Biochemist: The target is an AraC effector-binding domain-containing protein from Gammaproteobacteria, possibly just one domain of it: MKHRILELPAFDLVGMEFKPASDGSIRALWQRFLPQAPQLANRTDAQVLYGLCTHDERGEFRYIAGAQVSPAEVPPGMLQIRVPAQKYAVFVHRGTVDEMPDSFQRIYSELLALRGLEPRQAPAFERYDEHFKGPDDPASEVELYIPVY

The starting binder is a nanobody: QVQLVESGGSLVQPGGSLRLSCAASGRTSRIRVVGWFRQAPGKEREFVAAIPWYGGGPNYADSAKGRFTLSRDNTKNTVYLQMNSLKPDDTAVYYCAAQLEYRTSSTPENYDYWGQGTQVTVSS

Predicted starting complex, target first:
């Protein structure tokens, strides 16, 4: 699994937050969000979606399915969240969404250390572009942005 | 499918420190969150701290904030609970647990796999 290093400026996402009690799974969140994504008037890239992995002020895990936006009003039922300026190691997951945990484990358990990279406690994210062929297609590619020092 | 083994429980003096370990084995790529809980005799299981298996950082119960530090070493599939400034009220069996889906981390019913526990005793 190859990687590249990338520093990104801060950017804004608008999307829907994972609600464990009602969604049941992150896949169910995406099913709830996807029909709404094309209707966001202020998206900066119509072909790109994000899965943001962060936490709340109490330290509880938060996941947001969203799109990058320019400043505008937030639609009802959605939230806006700022992703801070950050250095990332960017890996490409190839396979189905159900296989993505294996890619994350390999990155964190092996590849970061082998490449002299140290993970930060900052938001990570999944970036879905035109190479994503659907959650069950083994030809799908998803970029995994891992915050590093 | 996932096995969790705690270690490091011991008898310590008040004000002392102790590090607990939770080693995960089996299908560990399925883990989303590892949590620590504790149970004193005659009491219900109490949330202590939790950390996502990848990314993010730990969160703590109010009783643990400032005294306990949770960290992970993914190269060893192990989570560590560093406990400082221990008090007699910290005496309990400490359990690690794993969630296979992201759920509220402070709720024991949201955890799919549990270790057997390690005893921590803080003498008075």
């Amino acid at each position: 699994m190859k990687h590249r290093i990338l520093e990104l400026p801060a950017f804004d996402l608008v999307g829907m937050e994972f609600k464990p009690a009602s969604d049941g799974s992150i896949r169910a969140l995406w099913q709830r969000f996807l029909p709404q994504a094309p209707q966001l008037a202020n998206r900066t890239d119509a072909q790109v979606l994000y899965g943001l992995c962060t936490h709340d002020e109490r330290g509880e895990f938060r996941y947001i399915a969203g799109a990058q936006v320019s400043p505008a009003e937030v639609p009802p039922g959605m939230l806006q969240i700022r992703v801070p300026a950050q250095k990332y190691a960017v890996f490409v997951h190839r396979g189905t969404v159900d296989e993505m945990p294996d890619s994350f484990q390999r990155i964190y358990s092996e590849l970061l250390a082998l490449r002299g990279l140290e993970p930060r406690q900052a938001p990570a994210f999944e970036r879905y572009d035109e190479h994503f062929k659907g959650p069950d297609d083994p030809a799908s590619e998803v970029e995994l942005y891992i915050p590093v020092y | 499918q996932v096995q969790l083994v705690e270690s490091g429980g011991s008898l310590v003096q008040p004000g002392g420190s102790l590090r607990l370990s939770c080693a995960a084995s089996g299908r560990t790529s399925r883990i989303r969150v590892v949590g620590w809980f504790r149970q004193a005799p005659g009491k219900e299981r109490e949330f202590v701290a939790a950390i996502p298996w990848y990314g993010g950082g730990p969160n703590y119960a109010d009783s643990a904030k400032g005294r306990f530090t949770l960290s992970r070493d993914n190269t060893k599939n192990t989570v560590y609970l560093q406990m400082n400034s221990l008090k007699p009220d910290d005496t309990a069996v400490y359990y690690c647990a794993a969630q296979l889906e992201y759920r509220t981390s402070s709720t024991p019913e949201n955890y799919d796999y549990w270790g057997q526990g390690t005893q921590v005793t803080v003498s008075s």

How does it sit?

Structural biologist: Numbering each chain sequentially, without an antibody scheme, CDR1 meets the target's helical residues D98, P101, D102 and Q105. The binder's Y54, in CDR2, lies against target F104 and Y108, while CDR3 reaches target F18, I26, E60 and F61. These structures and all the binding outcomes are computational estimates, with nothing measured.

Biochemist: What do Y to L at position 102 and S to N at position 105 do to binding?

Structural biologist: They strengthen predicted binding, making this the template, the design further swaps build on. In CDR3, L102 keeps the tyrosine's contacts with target F18 and F61 but drops I26. N105 retains the backbone hydrogen bond to target E60, trading the side-chain bond for packing. The contacts don't readily explain the gain.

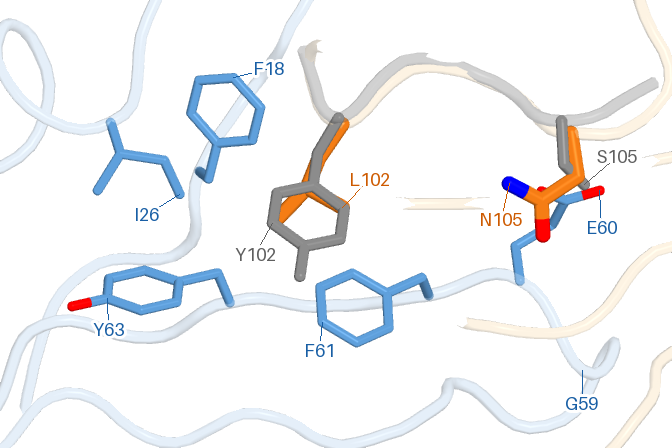
Y to L at position 102 and S to N at position 105 near target F18, E60 and F61, with old side chains gray, new ones orange and target residues blue. These views use one predicted model apiece and draw its polar contacts as dashes; only those that persist from model to model count as bonds in the text.

Biochemist: Does P to L at position 52 weaken the interaction?

Structural biologist: No, the modelled interaction tightens greatly, and L52 joins the template. This CDR2 proline touches target F61, whereas leucine also reaches C53. Binder A50 and N59 now meet F61 too, and binder G57 gains a backbone bond with target Q121. Leucine probably fills this hydrophobic patch better, and removing proline may let the loop settle.

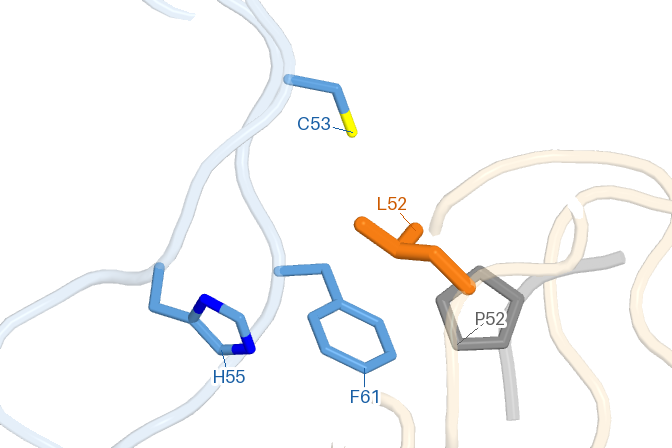
P to L at position 52, beside target C53, H55 and F61.

Biochemist: With G to Y at position 56, would the complex be more or less stable?

Structural biologist: Much less stable, by prediction. The tyrosine touches target T54, H55 and Q121 through P123, and hydrogen-bonds to H55. But the glycine's backbone bond with target A122 disappears, as do the new contacts from binder A50, G57 and N59. The ring seems to pry CDR2 out of place.

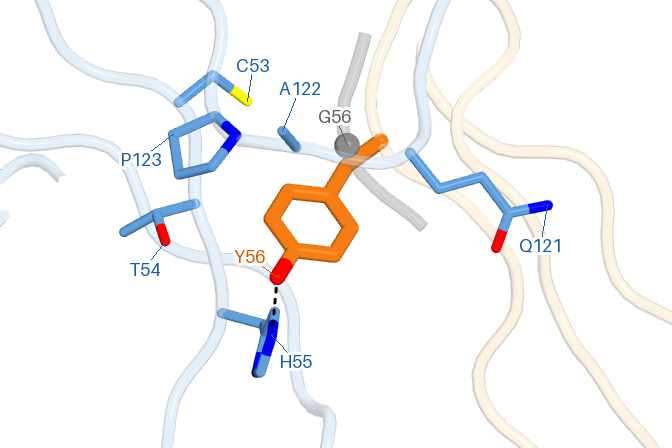
G to Y at position 56, among target H55, Q121, A122 and P123.

Biochemist: Say we put in R to Y at position 30 and L to I at position 52. Gain, loss, or no real change?

Structural biologist: A large computed loss, with no reliable placement of the binder. In the template, R30 bonds to the backbone of target D98 and rests on P101, while L52 covers target C53 and F61. Losing arginine's hydrogen-bonding group or moving leucine's branch point could each be responsible.

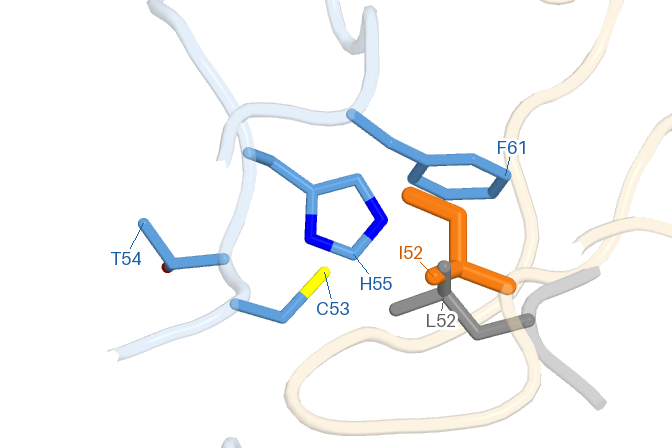
L to I at position 52, overlaid on the template's pose near target C53 and F61.

Biochemist: Is L to R at position 52, with L to V at position 102, an upgrade?

Structural biologist: No, a steep predicted downgrade, again without a trustworthy pose. Arginine would bring charge to the target's C53 and F61 patch, and valine might fall short of target F18, which L102 touches. Both explanations are conjecture.

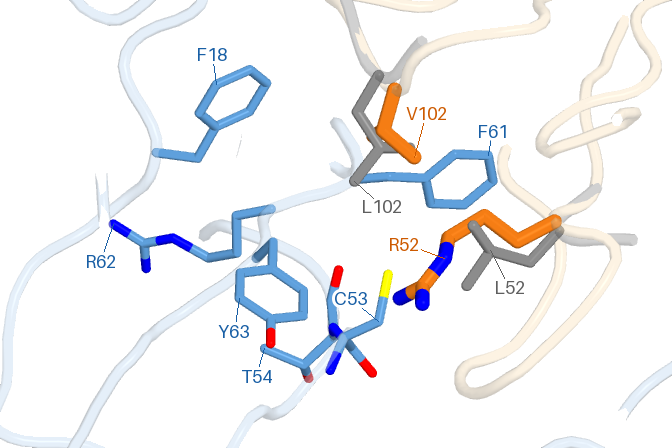
L to R at position 52 and L to V at position 102, overlaid on the template's pose near target F18, C53 and F61.

Biochemist: So if I introduce R to K at position 30 and R to V at position 32, does binding go down?

Structural biologist: Yes, predicted binding drops sharply. K30 keeps the bond to target D98 but loses the packing against P101. R32 only grazes target I26 and Y63, and valine makes no lasting contact. Binder A50 and G57 also let go of target F61 and Q121, so the disturbance apparently spreads from CDR1 to CDR2.

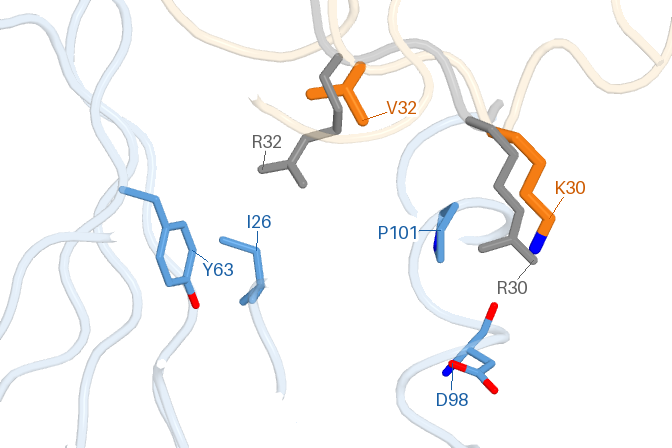
R to K at position 30 and R to V at position 32, with target I26, Y63, D98 and P101.

Biochemist: What do S to G at position 29 and I to V at position 51 do?

Structural biologist: They weaken modelled binding severely. S29 lies against target P101 and Q105 and hydrogen-bonds to D102, while glycine manages only a backbone bond to Q105. Binder position 51 hardly reaches the target either way, though nearby A50 and N59 lose target F61. The missing hydroxyl is a plausible cause, but this round doesn't isolate it.

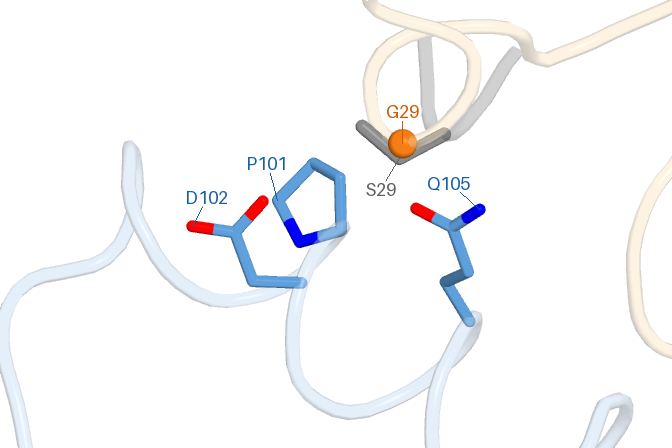
S to G at position 29, beside target P101, D102 and Q105.

Biochemist: Do N to S at position 105 and N to D at position 110 weaken the interaction?

Structural biologist: No, it is predicted to tighten, and both swaps enter the template. The restored serine bonds to target E60 and touches F61, just as the asparagine does by this stage. Binder position 110 has no steady contact before or after. L102 gains target Y63, while binder N59 and S106 lose hydrogen bonds, so the reason remains unclear.

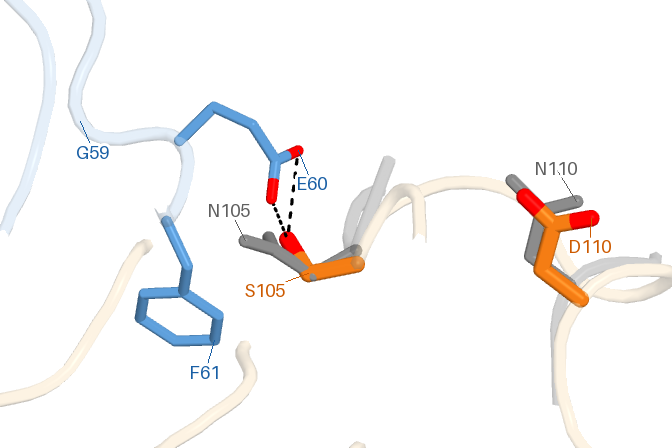
N to S at position 105 and N to D at position 110, with target G59, E60 and F61.

Biochemist: If L to Y at position 52 and G to T at position 55 went in, would the complex be more or less stable?

Structural biologist: Far less stable in the model. Y52 bonds to the backbone of target F61 but leaves C53. T55 touches target C53 and F104 in place of glycine's backbone bond to Y108. The binder shifts, and its T28 and S29 lose contacts with the target helix, suggesting that extra bulk in CDR2 dislodges CDR1.

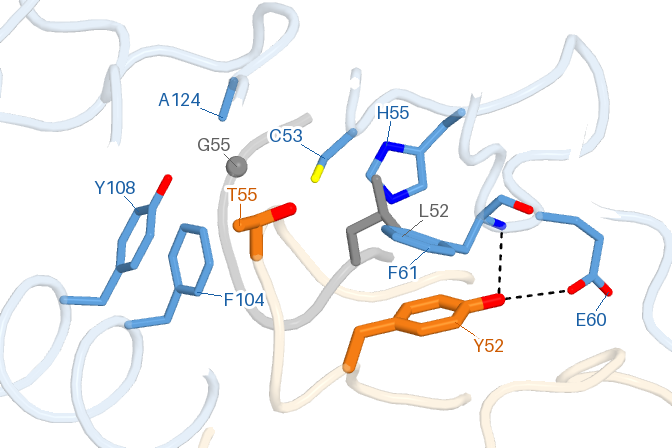
L to Y at position 52 and G to T at position 55, near target C53, F61, F104 and Y108.

Biochemist: Say we make A to I at position 50 and R to H at position 103. Gain, loss, or neither?

Structural biologist: A heavy predicted loss, leaving the pose uncertain. The template's A50 sits against target F61, where isoleucine may be too large. R103 merely brushes target P20 and E60, but its replacement could matter too.

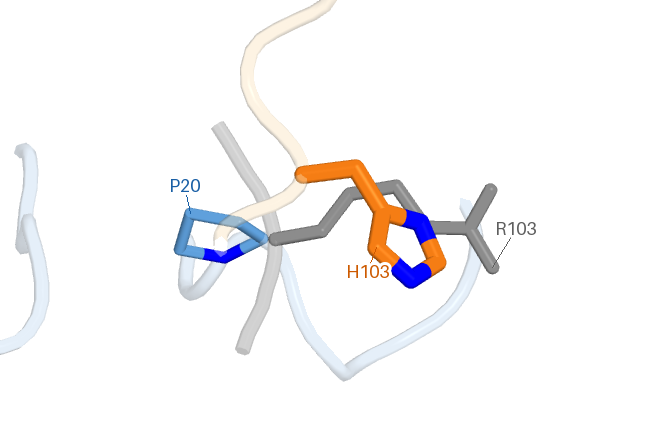
R to H at position 103, with target P20.

Biochemist: Is S to D at position 29, plus G to N at position 56, an upgrade?

Structural biologist: No, a major computed downgrade. D29 loses all the serine's contacts, perhaps repelled by target D102. N56 bonds to target H55 and gives up the backbone pairing with A122. The binder moves, and its T28, R30 and L52 each lose a contact.

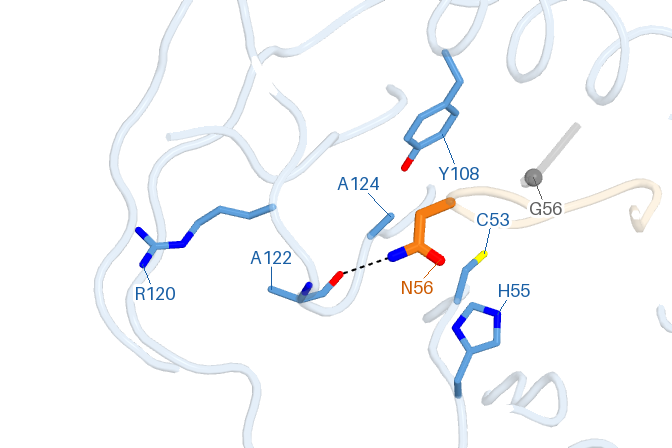
G to N at position 56, with the earlier binder overlaid on the new pose near target H55 and A122.

Biochemist: If I introduce L to E at position 52 and G to S at position 57, does binding go down?

Structural biologist: Yes, it is expected to drop. Glutamate keeps target F61 but loses C53, and its charge probably suits that patch poorly. S57 preserves the backbone bond to target H55 and adds contact with Q121, yet neighbouring binder G56 loses its bond with target A122.

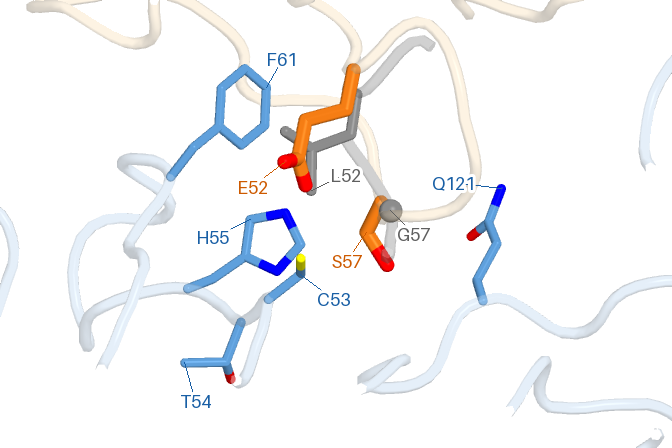
L to E at position 52 and G to S at position 57, near target C53, H55, F61 and Q121.

Biochemist: What does S to A at position 105 do to binding?

Structural biologist: Nothing notable; predicted binding holds steady, and the template keeps serine. Alanine loses the side-chain bond to target E60 but retains the backbone bond and the F61 contact. Binder S106 picks up bonds to E60, which may make the hydroxyl dispensable.

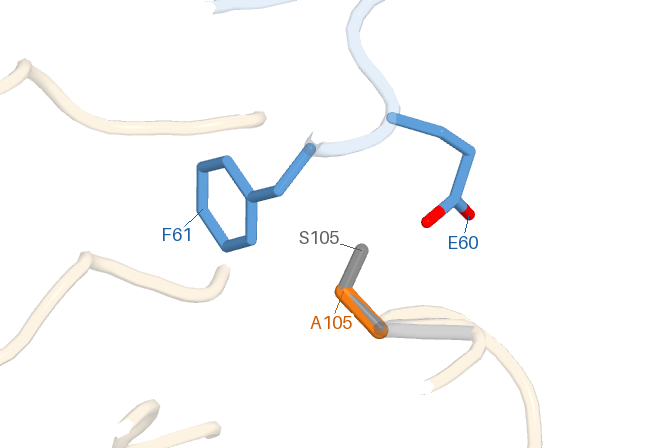
S to A at position 105, beside target E60 and F61.

Biochemist: Do S to T at position 29 and G to Y at position 57 weaken the interaction?

Structural biologist: Yes, the computed interaction weakens. Threonine keeps target Q105 but loses P101 and the D102 bond, so a hydroxyl alone seems insufficient. Binder T28 also loses its bond to Q105. Y57 retains the backbone bond to target H55 and adds packing against H55 and Q121, without a net benefit for the pair.

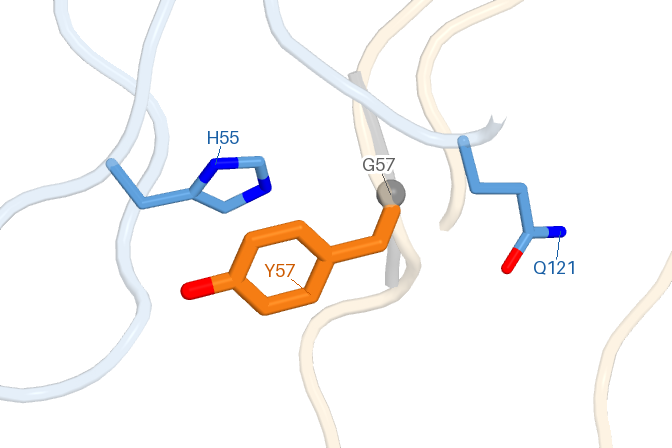
G to Y at position 57, beside target H55 and Q121.

Biochemist: With L to Y at position 102, would the complex be more or less stable?

Structural biologist: Much less stable, the prediction says. Tyrosine regains target I26 but gives up R62 and Y63. Binder V33 and A50 lose target F61, and L52 loses target C53. This lone swap shows that leucine matters in this template, probably because its smaller size lets the other loops close around F61.

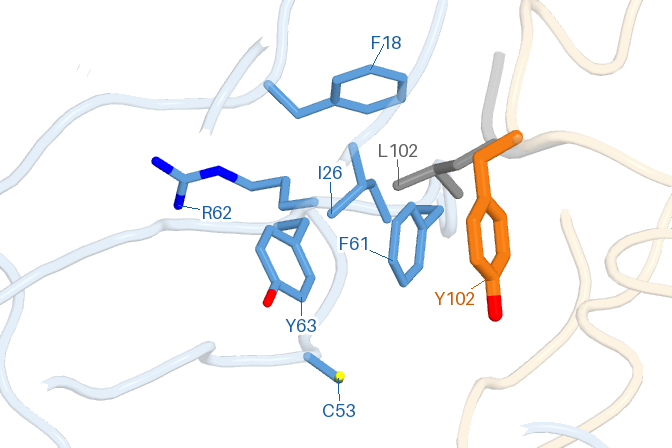
L to Y at position 102, among target F18, I26, F61, R62 and Y63.

Biochemist: Say we introduce G to Y at position 55. Gain, loss, or no real change?

Structural biologist: A large predicted loss. The ring reaches target C53, F104 and A124, but glycine's backbone bond to target Y108 goes, along with binder G56's bond to target A122. As at position 56, added packing appears a poor exchange for a close backbone fit.

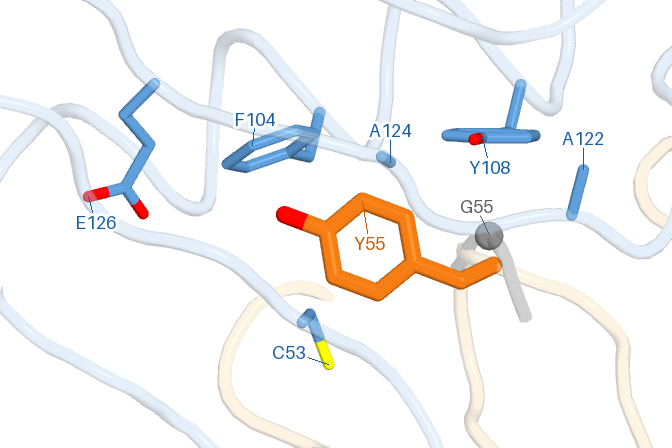
G to Y at position 55, among target C53, F104, Y108 and A124.

Biochemist: Is V to D at position 33, with Y to I at position 54, an upgrade?

Structural biologist: No, a severe downgrade in modelled binding, with no dependable pose. In the template, V33 touches target F61, and Y54 spreads over target F104, Q105 and Y108. Aspartate might bury a charge, and isoleucine lacks the broad aromatic face, so either could be to blame.

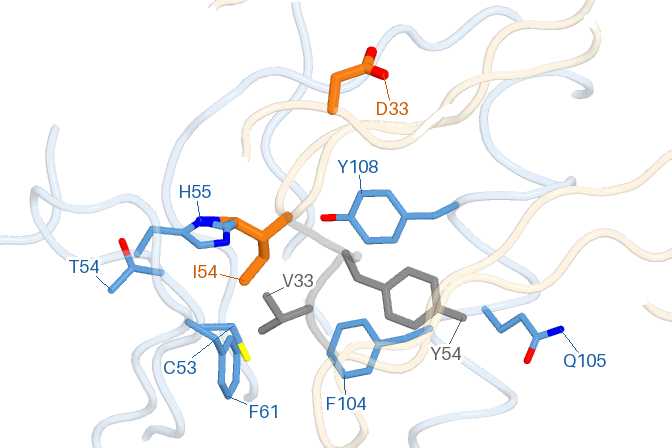
V to D at position 33 and Y to I at position 54, with target F61, F104, Q105 and Y108.

Biochemist: Which design comes out best?

Structural biologist: The one carrying P to L at position 52, Y to L at position 102 and N to D at position 110. Its interface is confidently modelled, and it is predicted to bind far better than the start: QVQLVESGGSLVQPGGSLRLSCAASGRTSRIRVVGWFRQAPGKEREFVAAILWYGGGPNYADSAKGRFTLSRDNTKNTVYLQMNSLKPDDTAVYYCAAQLELRTSSTPEDYDYWGQGTQVTVSS

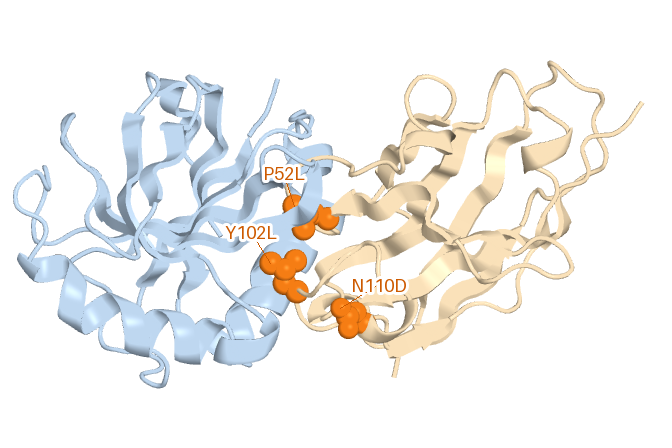
The whole final complex, with the target pale blue, the binder pale orange and side chains that differ from the start as orange spheres.

Biochemist: So what does this target want from a binder?

Structural biologist: The predictions favor modest hydrophobic side chains around target F61, supplied by binder V33, A50, L52 and L102, with the clearest evidence for the leucines. They favor glycines at binder positions 55 to 57, whose backbones bond to target Y108, A122 and H55. Along the target helix they favor keeping the binder's small polar S29, long basic R30 and aromatic Y54, though that rests on paired swaps. Binder position 105 accepts serine or alanine, both holding target E60 through the backbone.

They disfavor bulk in the glycine stretch, tyrosine at binder position 102 and, less certainly, charge beside target F61. Above all, they argue against adding side-chain contacts at the expense of CDR2's backbone hydrogen bonds.